Side-chain requirements of a minibinder for a sigma-70 family sigma factor

A tryptophan, close to two glutamates, marks one end of a leucine-rich surface on the target, a sigma-70 family RNA polymerase sigma factor. The binder is a 68-residue pair of helices that lays mainly its second helix along this surface. All structures and binding effects described here are model predictions, and experiments might find otherwise.

Target sequence: MIKEESFIKAWENRRLVCGAIKAAGVRKDYQEYADLVQDGVLIYAGMLEKSQDHDIDRLAFKKILWHTLDELRKVQRREERSEEINNELEFKKEKIEWDNLIILKDKVQELNGIEKLVFFEHLLAQKEITNLVEVAGCSRRTLQRVKKNLLLKLKNALKN

Starting binder: SSERERLLRAQERMLDRRIRMLEEMVEAMSEAEGVDEDEEELYRLLRGILRFLIRILRRQRRRIRRMQ

Predicted complex (target, then binder):
């Protein structure tokens, strides 16, 4: 049983729920998007009620992400039974996603050591640039300049 | 064979670990804010690419599970 206070708190921070759904690859135009948001809010509210952990938001994000993926898996199984009609549209969308994965892989292979450090540790892993100064052996200003150039290079190469 | 099953379970565990690592990266990036619109757009593109990779690895994991 979930208290009204816990539900209200979860609803007020539904950006977290929507972020987890988005991380699962679900966009707002998905037919059952509202149901996933409702599920996520209930999961989050239940966790807020049971725990005062400082990491509760991060844990809730992961749990909602996993729940959303499990629900998509169930839907996929049902659609595979009625399947064949939509295969061509999914191949077209997937082609763009494959193109970007290949483009990103190729561009990352071209990067020098400092550029790779900024890409993997800062852009992907979200470590602060100040924490990379000693490992990189160059100034913070140099790393921020590398970051700026890297952002432009990647943005120009990747397809929307 | 029990050896085949052991290899398939080991492959499944490796895929599980890689998927979780990528999911944590996407989560970390979802909390990041860019300093301008160009940086935020790139973060969106990178997250999209990582989510696609996660989807590919999940398909591989489903295939491994069906072989068991």
């Amino acid at each position: 049983m979930i208290k009204e206070e816990s539900f209200i708190k979860a609803w007020e921070n539904r950006r977290l729920v929507c972020g987890a759904i988005k991380a699962a690859g679900v966009r707002k135009d998905y037919q059952e998007y509202a149901d996933l948001v409702q599920d996520g809010v209930l999961i989050y509210a239940g966790m807020l009620e049971k725990s005062q952990d400082h990491d509760i938001d991060r844990l809730a994000f992961k749990k909602i992400l996993w729940h959303t993926l499990d629900e998509l898996r169930k839907v996929q199984r049902r659609e595979e039974r009625s399947e064949e009609i939509n295969n061509e549209l999914e191949f077209k969308k997937e082609k763009i996603e494959w193109d970007n994965l290949i483009i990103l892989k190729d561009k990352v292979q071209e990067l020098n050591g400092i550029e790779k450090l900024v890409f993997f540790e800062h852009l992907l892993a979200q470590k602060e640039i100040t924490n990379l100064v000693e490992v990189a052996g160059c100034s913070r200003r140099t790393l921020q300049r590398v970051k700026k150039n890297l952002l432009l290079k990647l943005k120009n190469a990747l397809k929307n | 064979s029990s050896e085949r099953e052991r290899l398939l379970r080991a492959q499944e565990r490796m895929l599980d670990r890689r998927i979780r690592m990528l999911e944590e990266m996407v989560e970390a990036m979802s909390e990041a804010e860019g300093v301008d619109e160009d940086e935020e757009e790139l973060y969106r593109l990178l997250r999209g690419i990582l989510r696609f990779l996660i989807r590919i690895l999940r398909r591989q994991r489903r295939r491994i599970r069906r072989m068991q």

Each variant makes substitutions in the current lead, initially the starting binder, and is compared with it. Residues belong to the binder unless assigned to the target.

M25L, M29W, A32Y and E39Y together are predicted to impair binding severely. In the lead, M29 and A32 rest against target L124 and Q126, while E39 pairs with target K147 and touches target L151. The variant cannot be placed reliably, but three new aromatic side chains may crowd this end of the site, and tyrosine cannot replace the glutamate's charge.

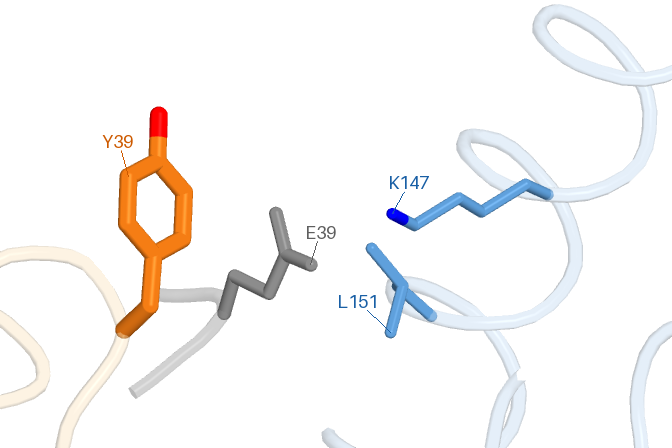
E39Y beside target K147 and L151, overlaid on the lead's pose, with the old side chain gray, the new one orange and target residues blue. In every panel, a dashed line is a polar contact in that particular model; some don't hold up in repeat predictions, and the text doesn't count them.

R20N, M25F, L45F and R58L are expected to reduce affinity sharply. Of the original residues, only L45 makes a substantial contact, with target L158, while M25 grazes target L124. The new arrangement is uncertain, although rigid phenylalanine rings may fit poorly at either position.

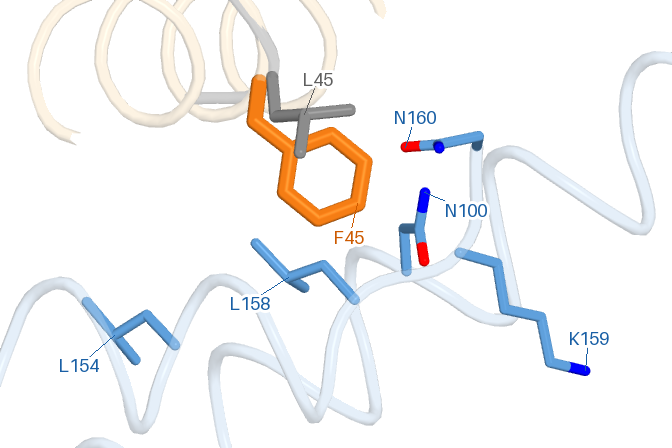
L45F overlaid on the lead's pose, near target N100, L154 and L158.

The variant carrying R51Y and R62Q underperforms in silico. Neither position holds a persistent target contact before or after, so the contacts do not explain the loss.

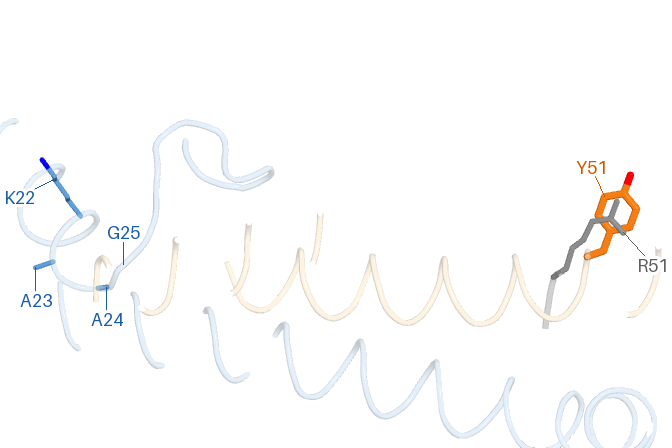
R51Y with target K22, A23, A24 and G25.

A10F, E41D, Y43H and Q60F are predicted to improve binding, and this variant becomes the current lead. Y43 lies against target L123, whereas H43 only brushes target Q126, and the salt bridges from positions 38 and 41 to target K155 disappear. The binder shifts, bringing M29, L50 and L53 against target Q126, L124 and L101, respectively. Neither phenylalanine engages the target steadily. The added packing may outweigh the lost charge pairs, but no single substitution can be credited.

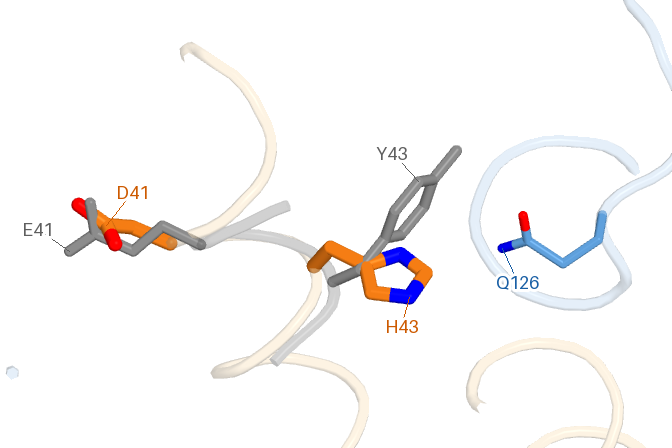
Y43H and E41D with target Q126, the previous binder overlaid on the new pose.

Combining I49Q with L53F is predicted to be very damaging. I49 sits centrally among target N100, L101, L104 and L158, and L53 adjoins target L101. No dependable pose emerges. Burying a polar amide among leucines is a plausible cost, though the bulky ring at 53 may also contribute.

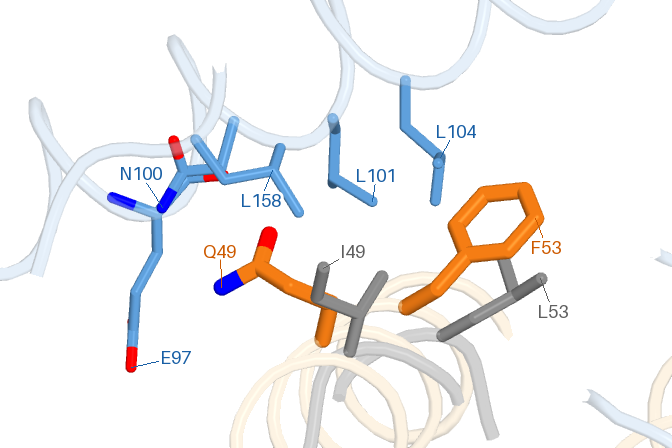
I49Q and L53F among target N100, L101, L104 and L158.

L7Y, L46N, I56V and R63M underperform by a wide margin in silico. In the lead, L46 contacts target L104 and L124, I56 meets target W98, and R63 pairs with target D39. The variant's contacts are unresolved, but a polar asparagine, a shorter valine and an uncharged methionine could each weaken one of these interactions.

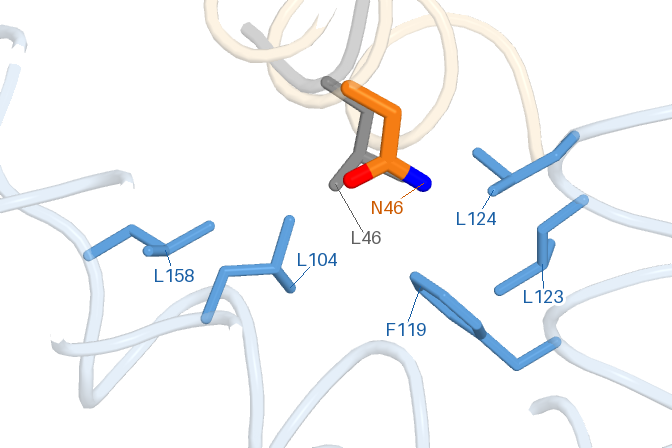
L46N overlaid on the lead's pose, near target L104, F119 and L124.

With E39L, I49W, R62H and R63W, affinity is expected to fall steeply. The substitutions remove charges that pair with target K147, D35 and D39, and put the largest side chain at the central position 49. Lost salt bridges and crowding are both reasonable explanations, with no reliable pose to distinguish them.

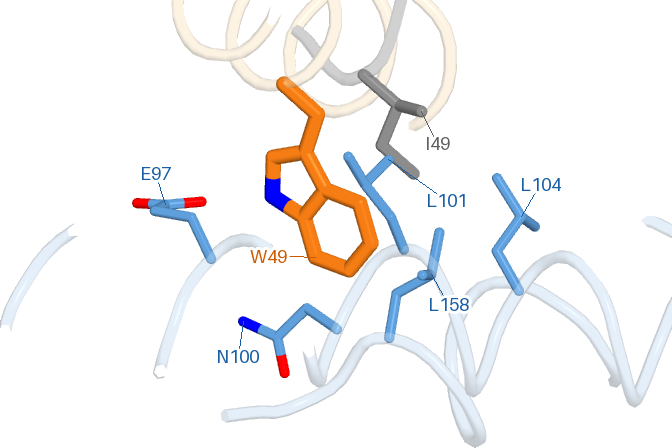
I49W among target N100, L101, L104 and L158.

The reversions H43Y and F60Q are predicted to be harmful. Y43 regains target L123 and D38 again pairs with target K155, but the binder shifts, separating M29 from target Q126 and L50 from target L124. Since F10 and D41 remain, the comparison suggests that H43, F60 or both contribute to the lead's advantage, perhaps through the way the helices sit on the target.

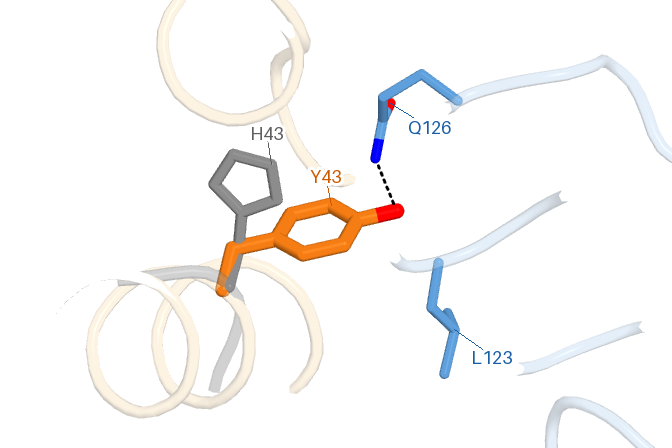
H43Y beside target L123 and Q126.

R18G, E39P, R59G and R62K are predicted to impair binding greatly. E39, R59 and R62 form salt bridges in the lead with target K147, E94 and D35, and only the lysine preserves the charge needed. The variant has no well-defined placement. Glycine and proline also tend to destabilize helices, so the fold itself may suffer.

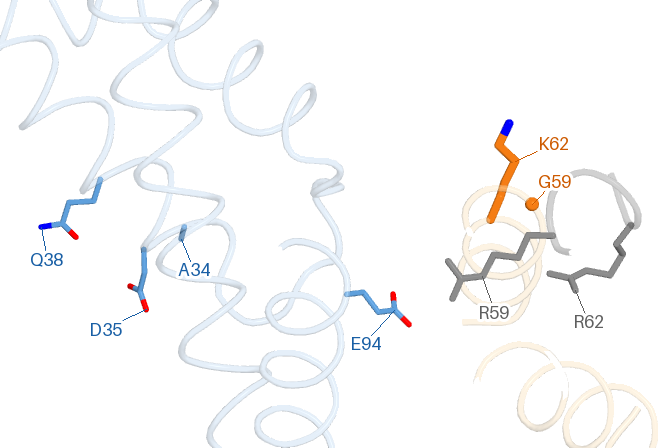
R59G and R62K near target D35, Q38 and E94.

The set M29H, D38E, F52R and I56Y is expected to reduce affinity drastically. F52 lies among target E94, E97, W98 and L101, I56 shares that tryptophan, and M29 contacts target L124 and Q126. Arginine might seem suited to the nearby glutamates, but it probably replaces the ring's nonpolar packing poorly. With four changes and an unresolved pose, this remains an inference.

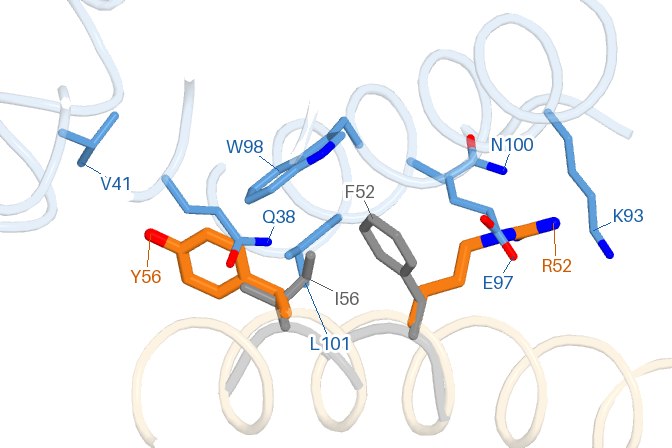
F52R and I56Y overlaid on the lead's pose, near target E97, W98 and L101.

L7Y, M29A, L42M and L53M are jointly predicted to be highly damaging. L42 normally nestles against target L151 and L154, and L53 against target L101. The new contacts cannot be assigned, but alanine may fall short of target L124, and flexible methionines may fill the leucines' places less snugly.

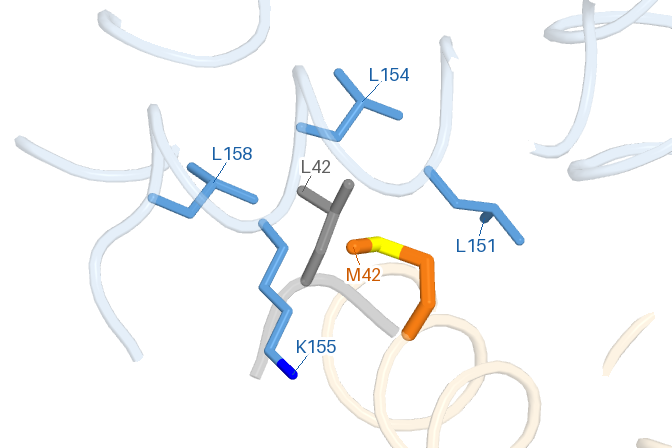
L42M beside target L151, L154, K155 and L158.

L7I and L53E are expected to enhance affinity, and both pass into the current lead. E53 keeps the leucine's contact with target L101 and adds a salt bridge to target K105, while position 7 has no lasting contact in either form. As the binder shifts, D38 gains a backbone hydrogen bond to target K155, and R18 approaches the like-charged target K105. Glutamate plausibly suits this border by offering methylenes to the leucine and a carboxylate to the lysine, although its effect is not isolated from that of L7I.

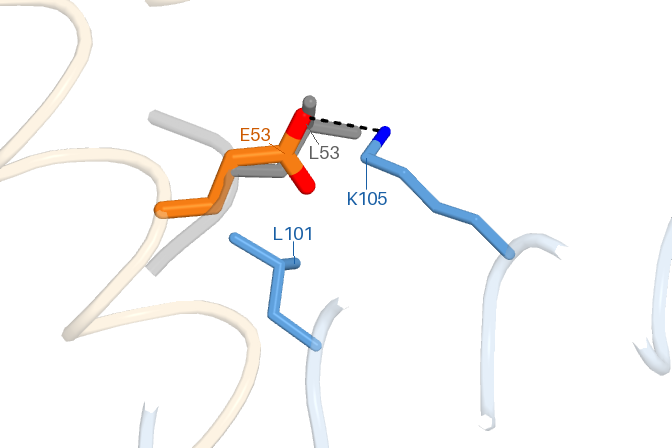
L53E beside target L101 and K105.

Pairing M29F with L42K is predicted to be severely harmful. In the lead, M29 rests on target L124, and L42 fits against target L151, L154 and K155. The variant's pose is uncertain, but K42 would bring a positive charge beside two leucines and another lysine, and F29 may adapt to its neighbor less readily than methionine does.

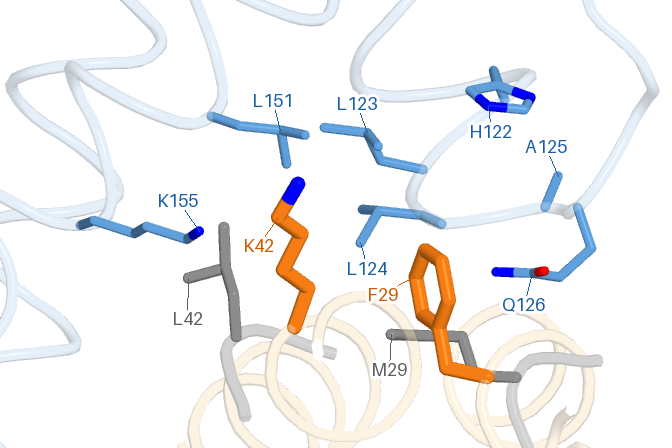
L42K and M29F overlaid on the lead's pose, near target L124, Q126, L151 and K155.

Q11V with E53D underperforms in silico. D53 retains both the contact with target L101 and the salt bridge to target K105. The pose moves, placing V11 and M14 against target F7 and F10 against target E4, and giving I56 a backbone hydrogen bond to target Q38. These additional contacts do not explain the decline, though the shorter aspartate may hold its partners only from a less favorable position.

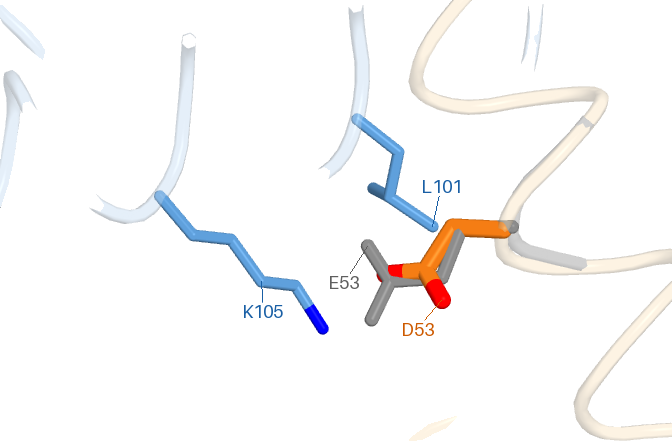
E53D beside target L101 and K105, the lead overlaid on the variant's pose.

M25Y, E39H, L50R and F52A are expected to reduce affinity greatly. M25 and L50 both meet target L124 in the lead, E39 pairs with target K147, and F52 covers the patch around target W98. Although no trustworthy placement is found, alanine would leave that patch largely bare, histidine would probably forfeit the salt bridge, and arginine would set a charge against a leucine.

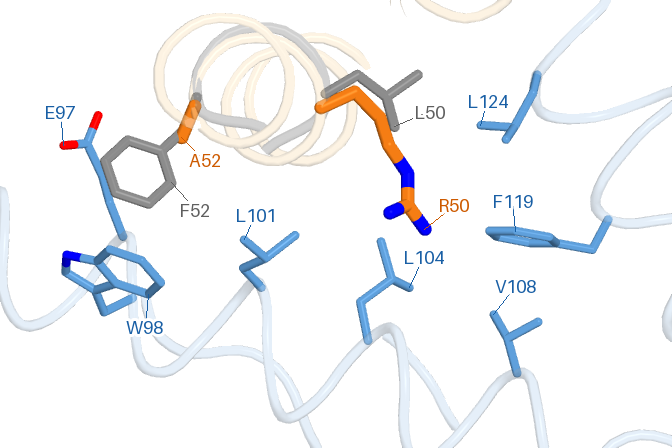
F52A and L50R overlaid on the lead's pose, near target W98, L101, L104 and L124.

The variant with A28L, L42Q, L46H and M67Q underperforms heavily in silico. A28 adjoins target A125, L42 and L46 engage target L151, L154 and L104 between them, and M67 only skims target Q31. The new contacts are undetermined, but polar side chains at 42 and 46 are likely to suit these leucines poorly, and L28 may lack room.

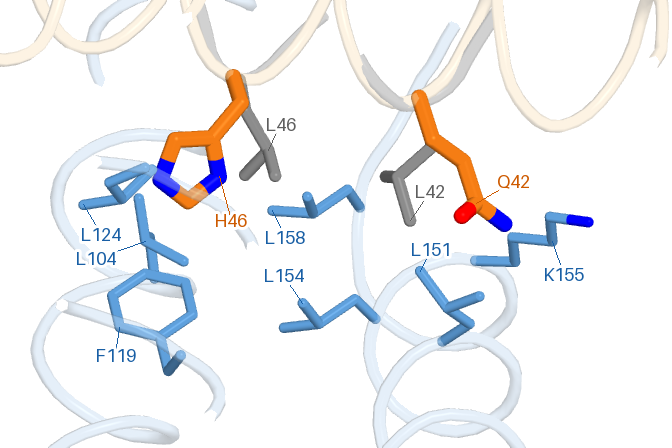
L42Q and L46H overlaid on the lead's pose, near target L104, L124, L151 and L154.

The best design overall carries L7I, A10F, E41D, Y43H, L53E and Q60F. It far outperforms the starting binder in silico, and its interface is predicted with confidence.

Final binder: SSERERILRFQERMLDRRIRMLEEMVEAMSEAEGVDEDEEDLHRLLRGILRFEIRILRRFRRRIRRMQ

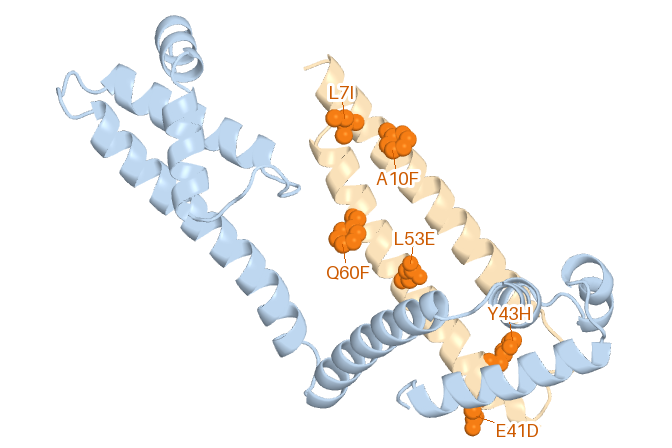
The final complex, with the target pale blue, the binder pale orange and side chains that differ from the start as orange spheres.

The predictions favor a nonpolar stripe along the binder's second helix. Leucines at 42, 45, 46 and 50 and isoleucine at 49 meet the target's leucines, while F52 and I56 cover target W98. From the first helix, M25 and M29 reach target L124. Complementary charges line the edges, with E39 facing target K147, R55 facing target E97, and E53, apparently preferable to aspartate, facing target K105. H43 and F60 are favored as a pair despite making little direct contact.

Variants that put polar, charged or much larger side chains into the stripe, shrink its residues, or introduce glycine and proline into the helices are all predicted to bind far less well. Because each combines several substitutions, these patterns are better supported than the role of any one residue.